Interviewer: What chemical problem does this site pose for an antibody?

Designer: The target is the ribosome-associated sigma 54 modulation protein from Rhodospirillaceae. The site spans strands and a neighbouring helical surface, where nonpolar side chains lie among charges of both signs. A binder has to cover the greasy patches while compensating the polar groups it takes away from water.

Interviewer: The target sequence is: MQNPLQITFHGIDHSEAVENRVREKVAKLEQFFDRITSCRVAIESDHKNSSNLHHKGNSYLVRIDLNVPGSELVVKRESDEHEDVYAALKGAFQAMERQLKEYVARSRGDVKSRANAS

The starting antibody Fv is: VH: QVQLVESGGGVVRPGRSLRLSCAASGFTFSGYGMNWVRQAPGKGLEWVAYIKKDGSEKYYRDSVKGRFTISRDDSKNTLYLQMNSLRTEDTAVYYCARFPINRSEDVLTILGSSVWGLGTTVTVSS VL: DIVMTQSPLSLSVTPGEPASISCRSSQSLVDRFGITYVDWYLQKPGHSPQLLIYLGSKRASGVPDRFSGSGSGTEYTLKISRVEAEDVGVYYCMQDREFPYTFGQGTKLEIK

How should I read the results?

Designer: All structures and outcomes here come from computational prediction, and no binding has been measured. Numbering runs sequentially along each chain, without an antibody numbering scheme, and binder residues are marked VH or VL. Each trial is made from and compared with the reference, meaning the best design so far.

Interviewer: What does VH L108Y, in CDR-H3, do?

Designer: Predicted affinity is much lower. The leucine's backbone hydrogen-bonds to the backbone of target V74, on a strand. With tyrosine, the antibody has no reliable placement, so I cannot describe new contacts. The larger ring may be hard to fit where the two backbones meet.

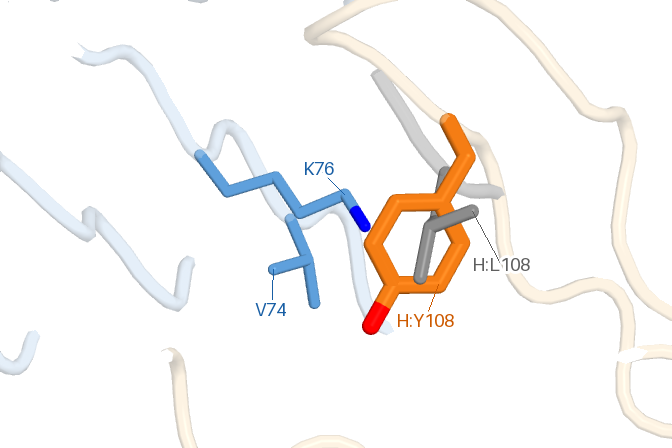
VH L108Y is shown with the old side chain in gray, the new one in orange, and target V74 and K76 in blue. The close-ups each come from a single predicted structure, whose polar contacts are dashed; the text follows the consensus of the predictions, so the two can differ.

Interviewer: And arginine at the same position, VH L108R?

Designer: It too is far inferior by the score. No trustworthy complex emerges to show whether the pairing with target V74 survives. I infer that a long, charged side chain is a poor substitute for a compact hydrocarbon here.

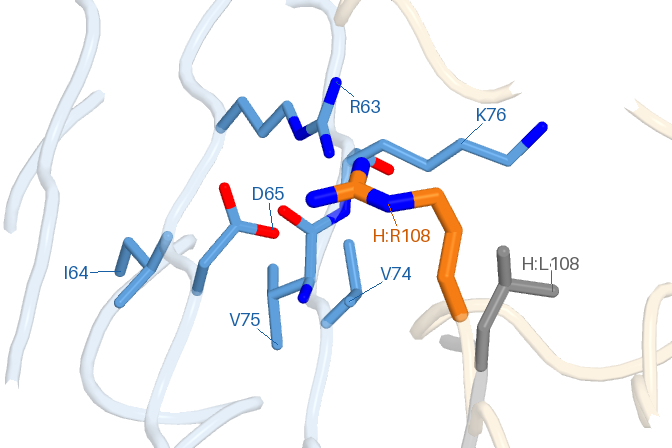
VH L108R is overlaid on the reference pose near target R63, D65, V74 and K76.

Interviewer: How about its neighbour, VH V107T?

Designer: This replacement is expected to help, and it becomes the reference. Valine rests against target Q99, in a helix, and threonine does the same, so the contacts alone don't explain the gain. Threonine keeps the branched shape and adds a hydroxyl, which plausibly suits glutamine's polar amide.

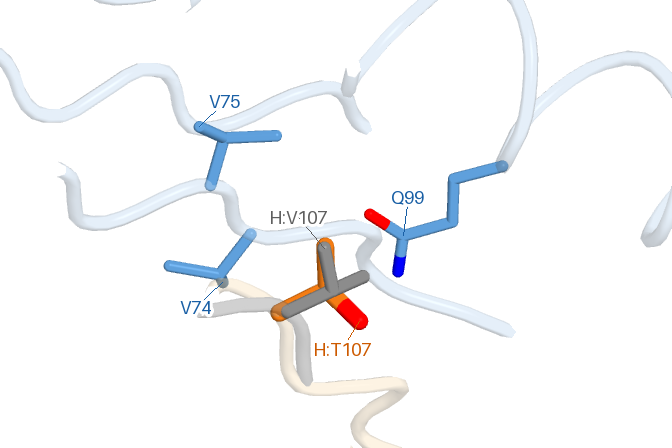
VH V107T appears with target V74, V75 and Q99.

Interviewer: With that threonine in place, what comes of VH L108I?

Designer: Predicted affinity is about the same, so leucine stays. Both residues make backbone hydrogen bonds to target V74 and Q99. Isoleucine adds packing against V74, and VH T107 now touches target V75, without a net benefit. The position seems to accept either shape of this medium-sized hydrocarbon.

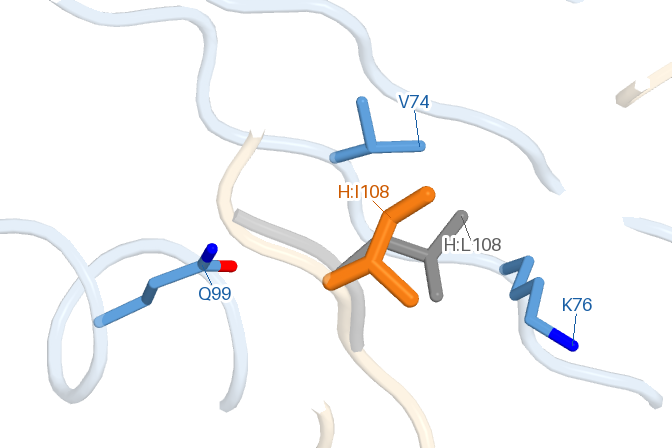
VH L108I is drawn beside target V74, K76 and Q99.

Interviewer: What happens with VH D106T, also in CDR-H3?

Designer: It is expected to hurt badly. Aspartate pairs its backbone with target K76 and forms a salt bridge with target R77. The threonine variant cannot be placed with confidence. Since threonine has the same backbone groups but no charge, losing the salt bridge is a likely cause.

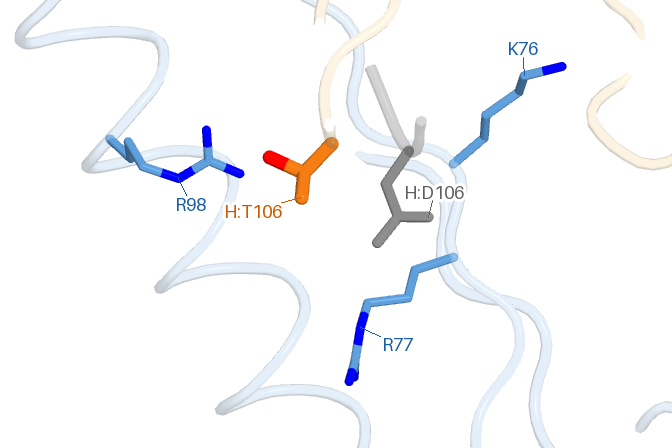
VH D106T is laid onto the reference pose with target K76, R77 and R98.

Interviewer: Over in CDR-H1, how does VH G26L fare?

Designer: It is roughly level by the score and is not kept. Glycine only grazes target D110, S113 and R114, whereas leucine lies against R114 and A117 on that helix. Added contact does not necessarily improve a design.

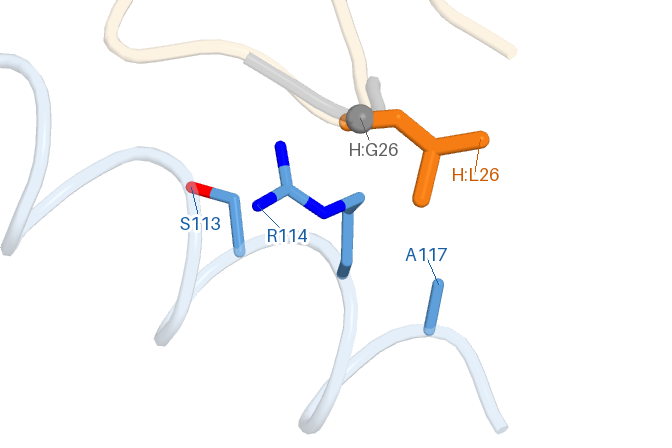
VH G26L is shown with target S113, R114 and A117.

Interviewer: What about VL F33V, in CDR-L1?

Designer: Predicted affinity is far lower. Phenylalanine nestles against target L61, R63, K76 and R77. Valine keeps the packing on L61 and R63 and the backbone hydrogen bond to R63, but loses the rest, and the antibody shifts. New hydrogen bonds form from VH Y32, D106 and T107 to target E102, E78 and R77, respectively, while VH T28 loses bonds to target R106, G109 and D110. The broad ring probably sets the orientation by spanning two strands.

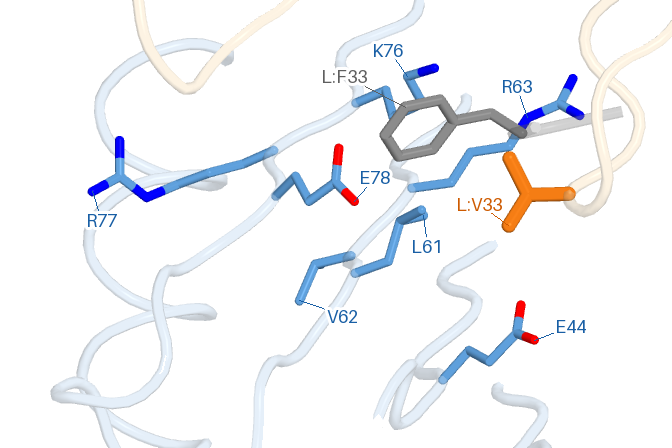
VL F33V appears among target L61, R63, K76 and R77.

Interviewer: And VL Y37W, in the same loop?

Designer: That is inferior by the score. Tyrosine hydrogen-bonds to target K76, which tryptophan hardly reaches. VH L108 gains packing on target V74, but this does not compensate. From this trial alone, either the missing bond or the extra bulk could be responsible.

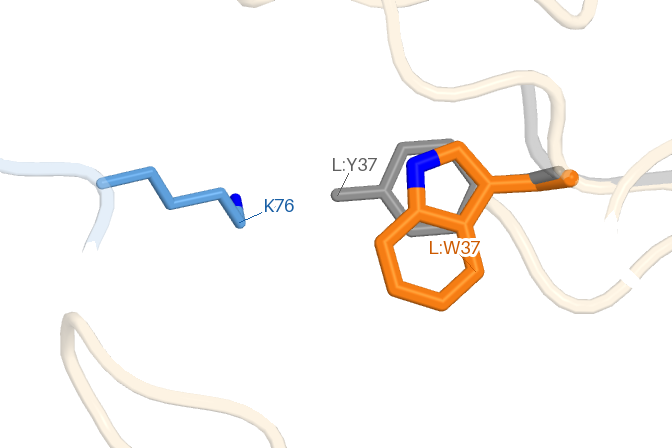
VL Y37W is drawn with target K76.

Interviewer: Staying in CDR-L1, what does VL D31W give?

Designer: Much lower predicted affinity. Aspartate forms a salt bridge with target K76, and with tryptophan the binding arrangement becomes uncertain. The lysine presumably favors a small acidic partner, although the loss of charge and the gain in size cannot be separated here.

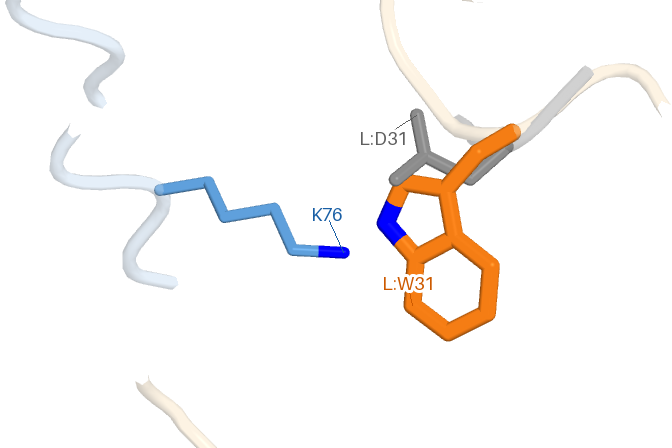
VL D31W is superimposed on the reference pose beside target K76.

Interviewer: How does VH K53H, in CDR-H2, compare?

Designer: By the score, it is far inferior. Lysine makes a salt bridge with target E102, despite lying near the positive target R106. Histidine yields no dependable pose. Being shorter and mostly neutral, it probably gives up an attraction worth more than any repulsion it relieves.

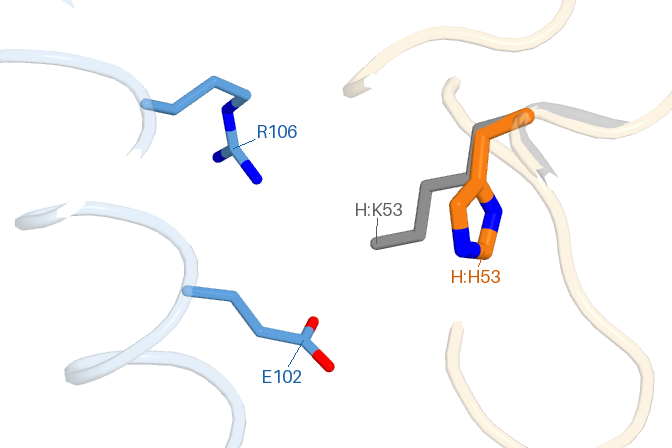
VH K53H is overlaid on the reference pose with target E102 and R106.

Interviewer: Back in CDR-H3, what about VH L108T?

Designer: It is expected to hurt a great deal. The backbone hydrogen bonds to target V74 and Q99 both persist. Elsewhere, VL K58 gains a salt bridge with target E72, and VL R32 loses one with target D46. These contacts don't readily explain so large a drop. Because isoleucine is tolerated, I suspect threonine's polarity or smaller size more than its branching.

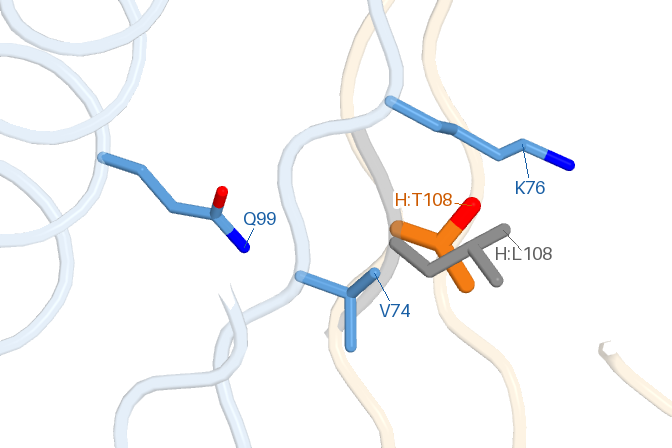
VH L108T is shown near target V74, K76 and Q99.

Interviewer: What is the result for VL Y37L?

Designer: Predicted affinity is essentially unchanged, and the reference stands. Leucine gives up the hydrogen bond and only brushes target K76, while VH T109 loses its packing on target L73. The bond therefore looks dispensable, which points to bulk as tryptophan's problem.

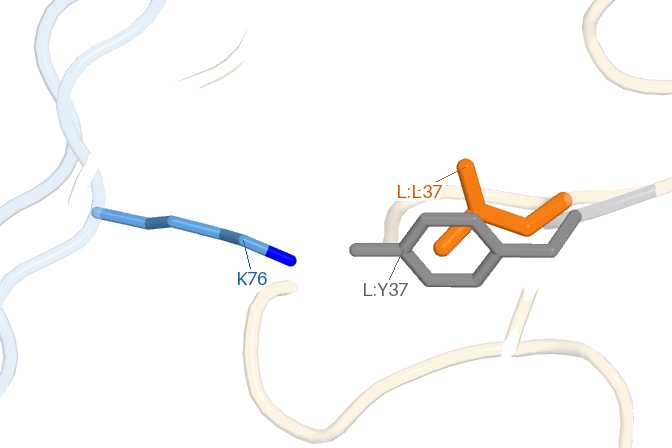
VL Y37L appears next to target K76.

Interviewer: And VH T109V, in CDR-H3?

Designer: It is superior by the score and joins VH V107T in the reference. Threonine contacts target L73 and hydrogen-bonds to target Q99. Valine loses that bond but packs against both L73 and target R106. VH L108 also loses its backbone bond to Q99, while VL K58 gains a salt bridge with target E72. A methyl in place of the hydroxyl may better suit the space between a leucine and an arginine's hydrocarbon stem.

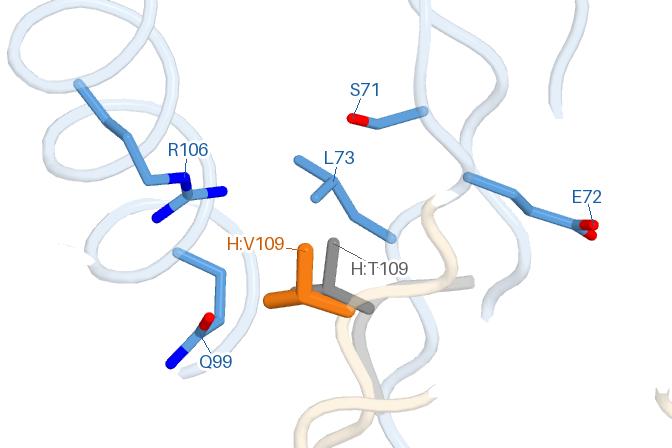
VH T109V is drawn with target E72, L73, Q99 and R106.

Interviewer: What follows from VL F33E?

Designer: Predicted affinity is sharply lower. The ring normally covers target L61, R63, K76 and R77, and glutamate leaves no convincing complex. Three of those neighbours are positive, so an acid might seem attractive. Taken with the valine result, however, this suggests they need a broad nonpolar surface to lie against.

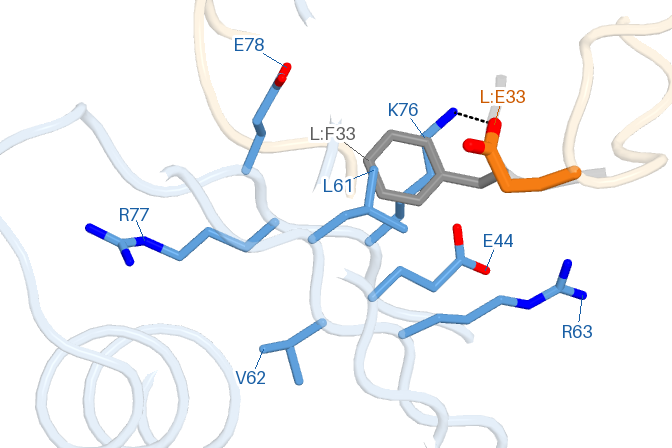
VL F33E is shown among target L61, R63, K76 and R77.

Interviewer: How does VH I110K, in CDR-H3, turn out?

Designer: It is expected to hurt severely. Like isoleucine, lysine pairs its backbone with target E72 and packs against target E72 and V74. It adds salt bridges to target D65 and E72, but also approaches the positive target R63. That repulsion, or the cost of partly burying a charge, may outweigh the new attractions.

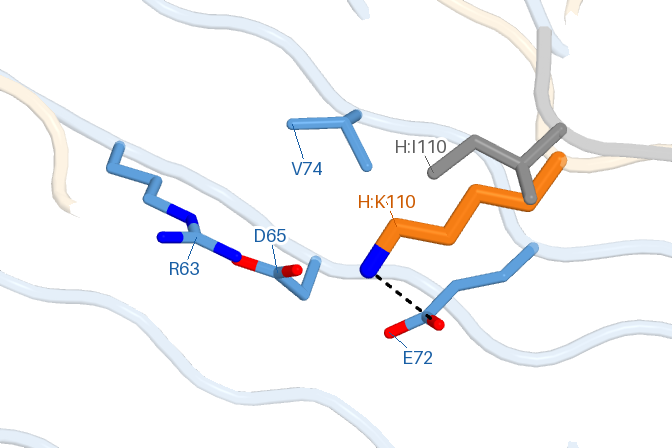
VH I110K appears with target R63, D65, E72 and V74.

Interviewer: What about VL Y37F?

Designer: It is expected neither to help nor to hurt, so tyrosine remains. Removing the hydroxyl removes the hydrogen bond, leaving only glancing contact with target K76. This agrees with the leucine result: the bond appears to contribute little.

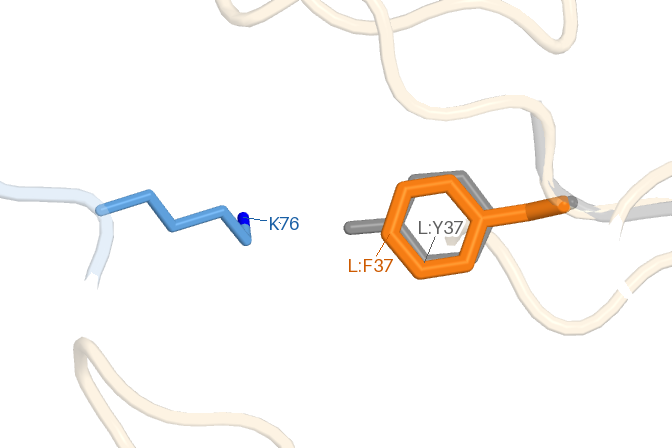
VL Y37F is drawn beside target K76.

Interviewer: And VH G112P, in CDR-H3?

Designer: Predicted affinity is higher, and proline is carried forward. Glycine has no consistent target contact, and proline merely skims target G70, in a loop. Nearby, VH I110 gains a backbone hydrogen bond to target S71, while VH T28 loses packing on target G109. With so little direct contact, proline may act by restricting CDR-H3 to a shape that fits the strand.

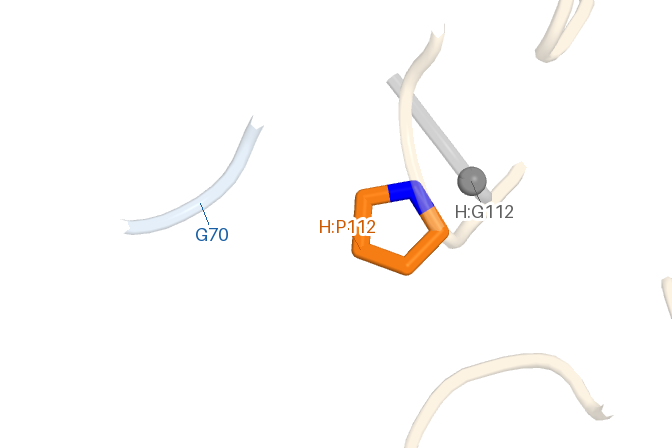
VH G112P is shown with target G70.

Interviewer: Which design ranks highest overall?

Designer: The one carrying VH V107T/T109V/G112P. It is far superior to the start by the score, and its interface is predicted with confidence. Its sequence is: VH: QVQLVESGGGVVRPGRSLRLSCAASGFTFSGYGMNWVRQAPGKGLEWVAYIKKDGSEKYYRDSVKGRFTISRDDSKNTLYLQMNSLRTEDTAVYYCARFPINRSEDTLVILPSSVWGLGTTVTVSS VL: DIVMTQSPLSLSVTPGEPASISCRSSQSLVDRFGITYVDWYLQKPGHSPQLLIYLGSKRASGVPDRFSGSGSGTEYTLKISRVEAEDVGVYYCMQDREFPYTFGQGTKLEIK

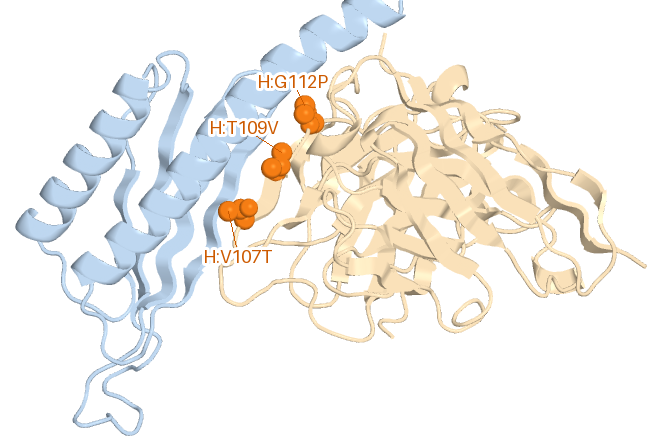
The whole final complex is shown with the target in pale blue, the binder in pale orange, and the side chains of VH V107T/T109V/G112P as orange spheres.

Interviewer: So what does this target want from a binder?

Designer: The predictions favor a CDR-H3 that runs along the target strand, with the backbones of VH D106, L108 and I110 paired to target K76, V74 and E72. Its side chains should match their immediate surroundings: threonine at VH 107 beside target Q99, leucine or isoleucine at VH 108, valine at VH 109 against target L73 and R106, and isoleucine at VH 110. Proline is favored at VH 112, perhaps for loop shape.

Around that core, they favor an aromatic ring at VL 33 and complementary charges: VH D106 with target R77, VL D31 with target K76, and VH K53 with target E102. VH T28 and Y32 on the helical surface, and VL R32 near target D46 and E78, also make modelled contacts, though no replacement tests them. There is more freedom at VH 26, which accepts leucine, and VL 37, which accepts leucine or phenylalanine.

The predictions argue against removing those three charge pairs, shrinking or charging VL F33, putting tryptophan at VL 37, or placing bulky or polar residues at VH 108. They also disfavor lysine at VH 110, even though it offers extra salt bridges.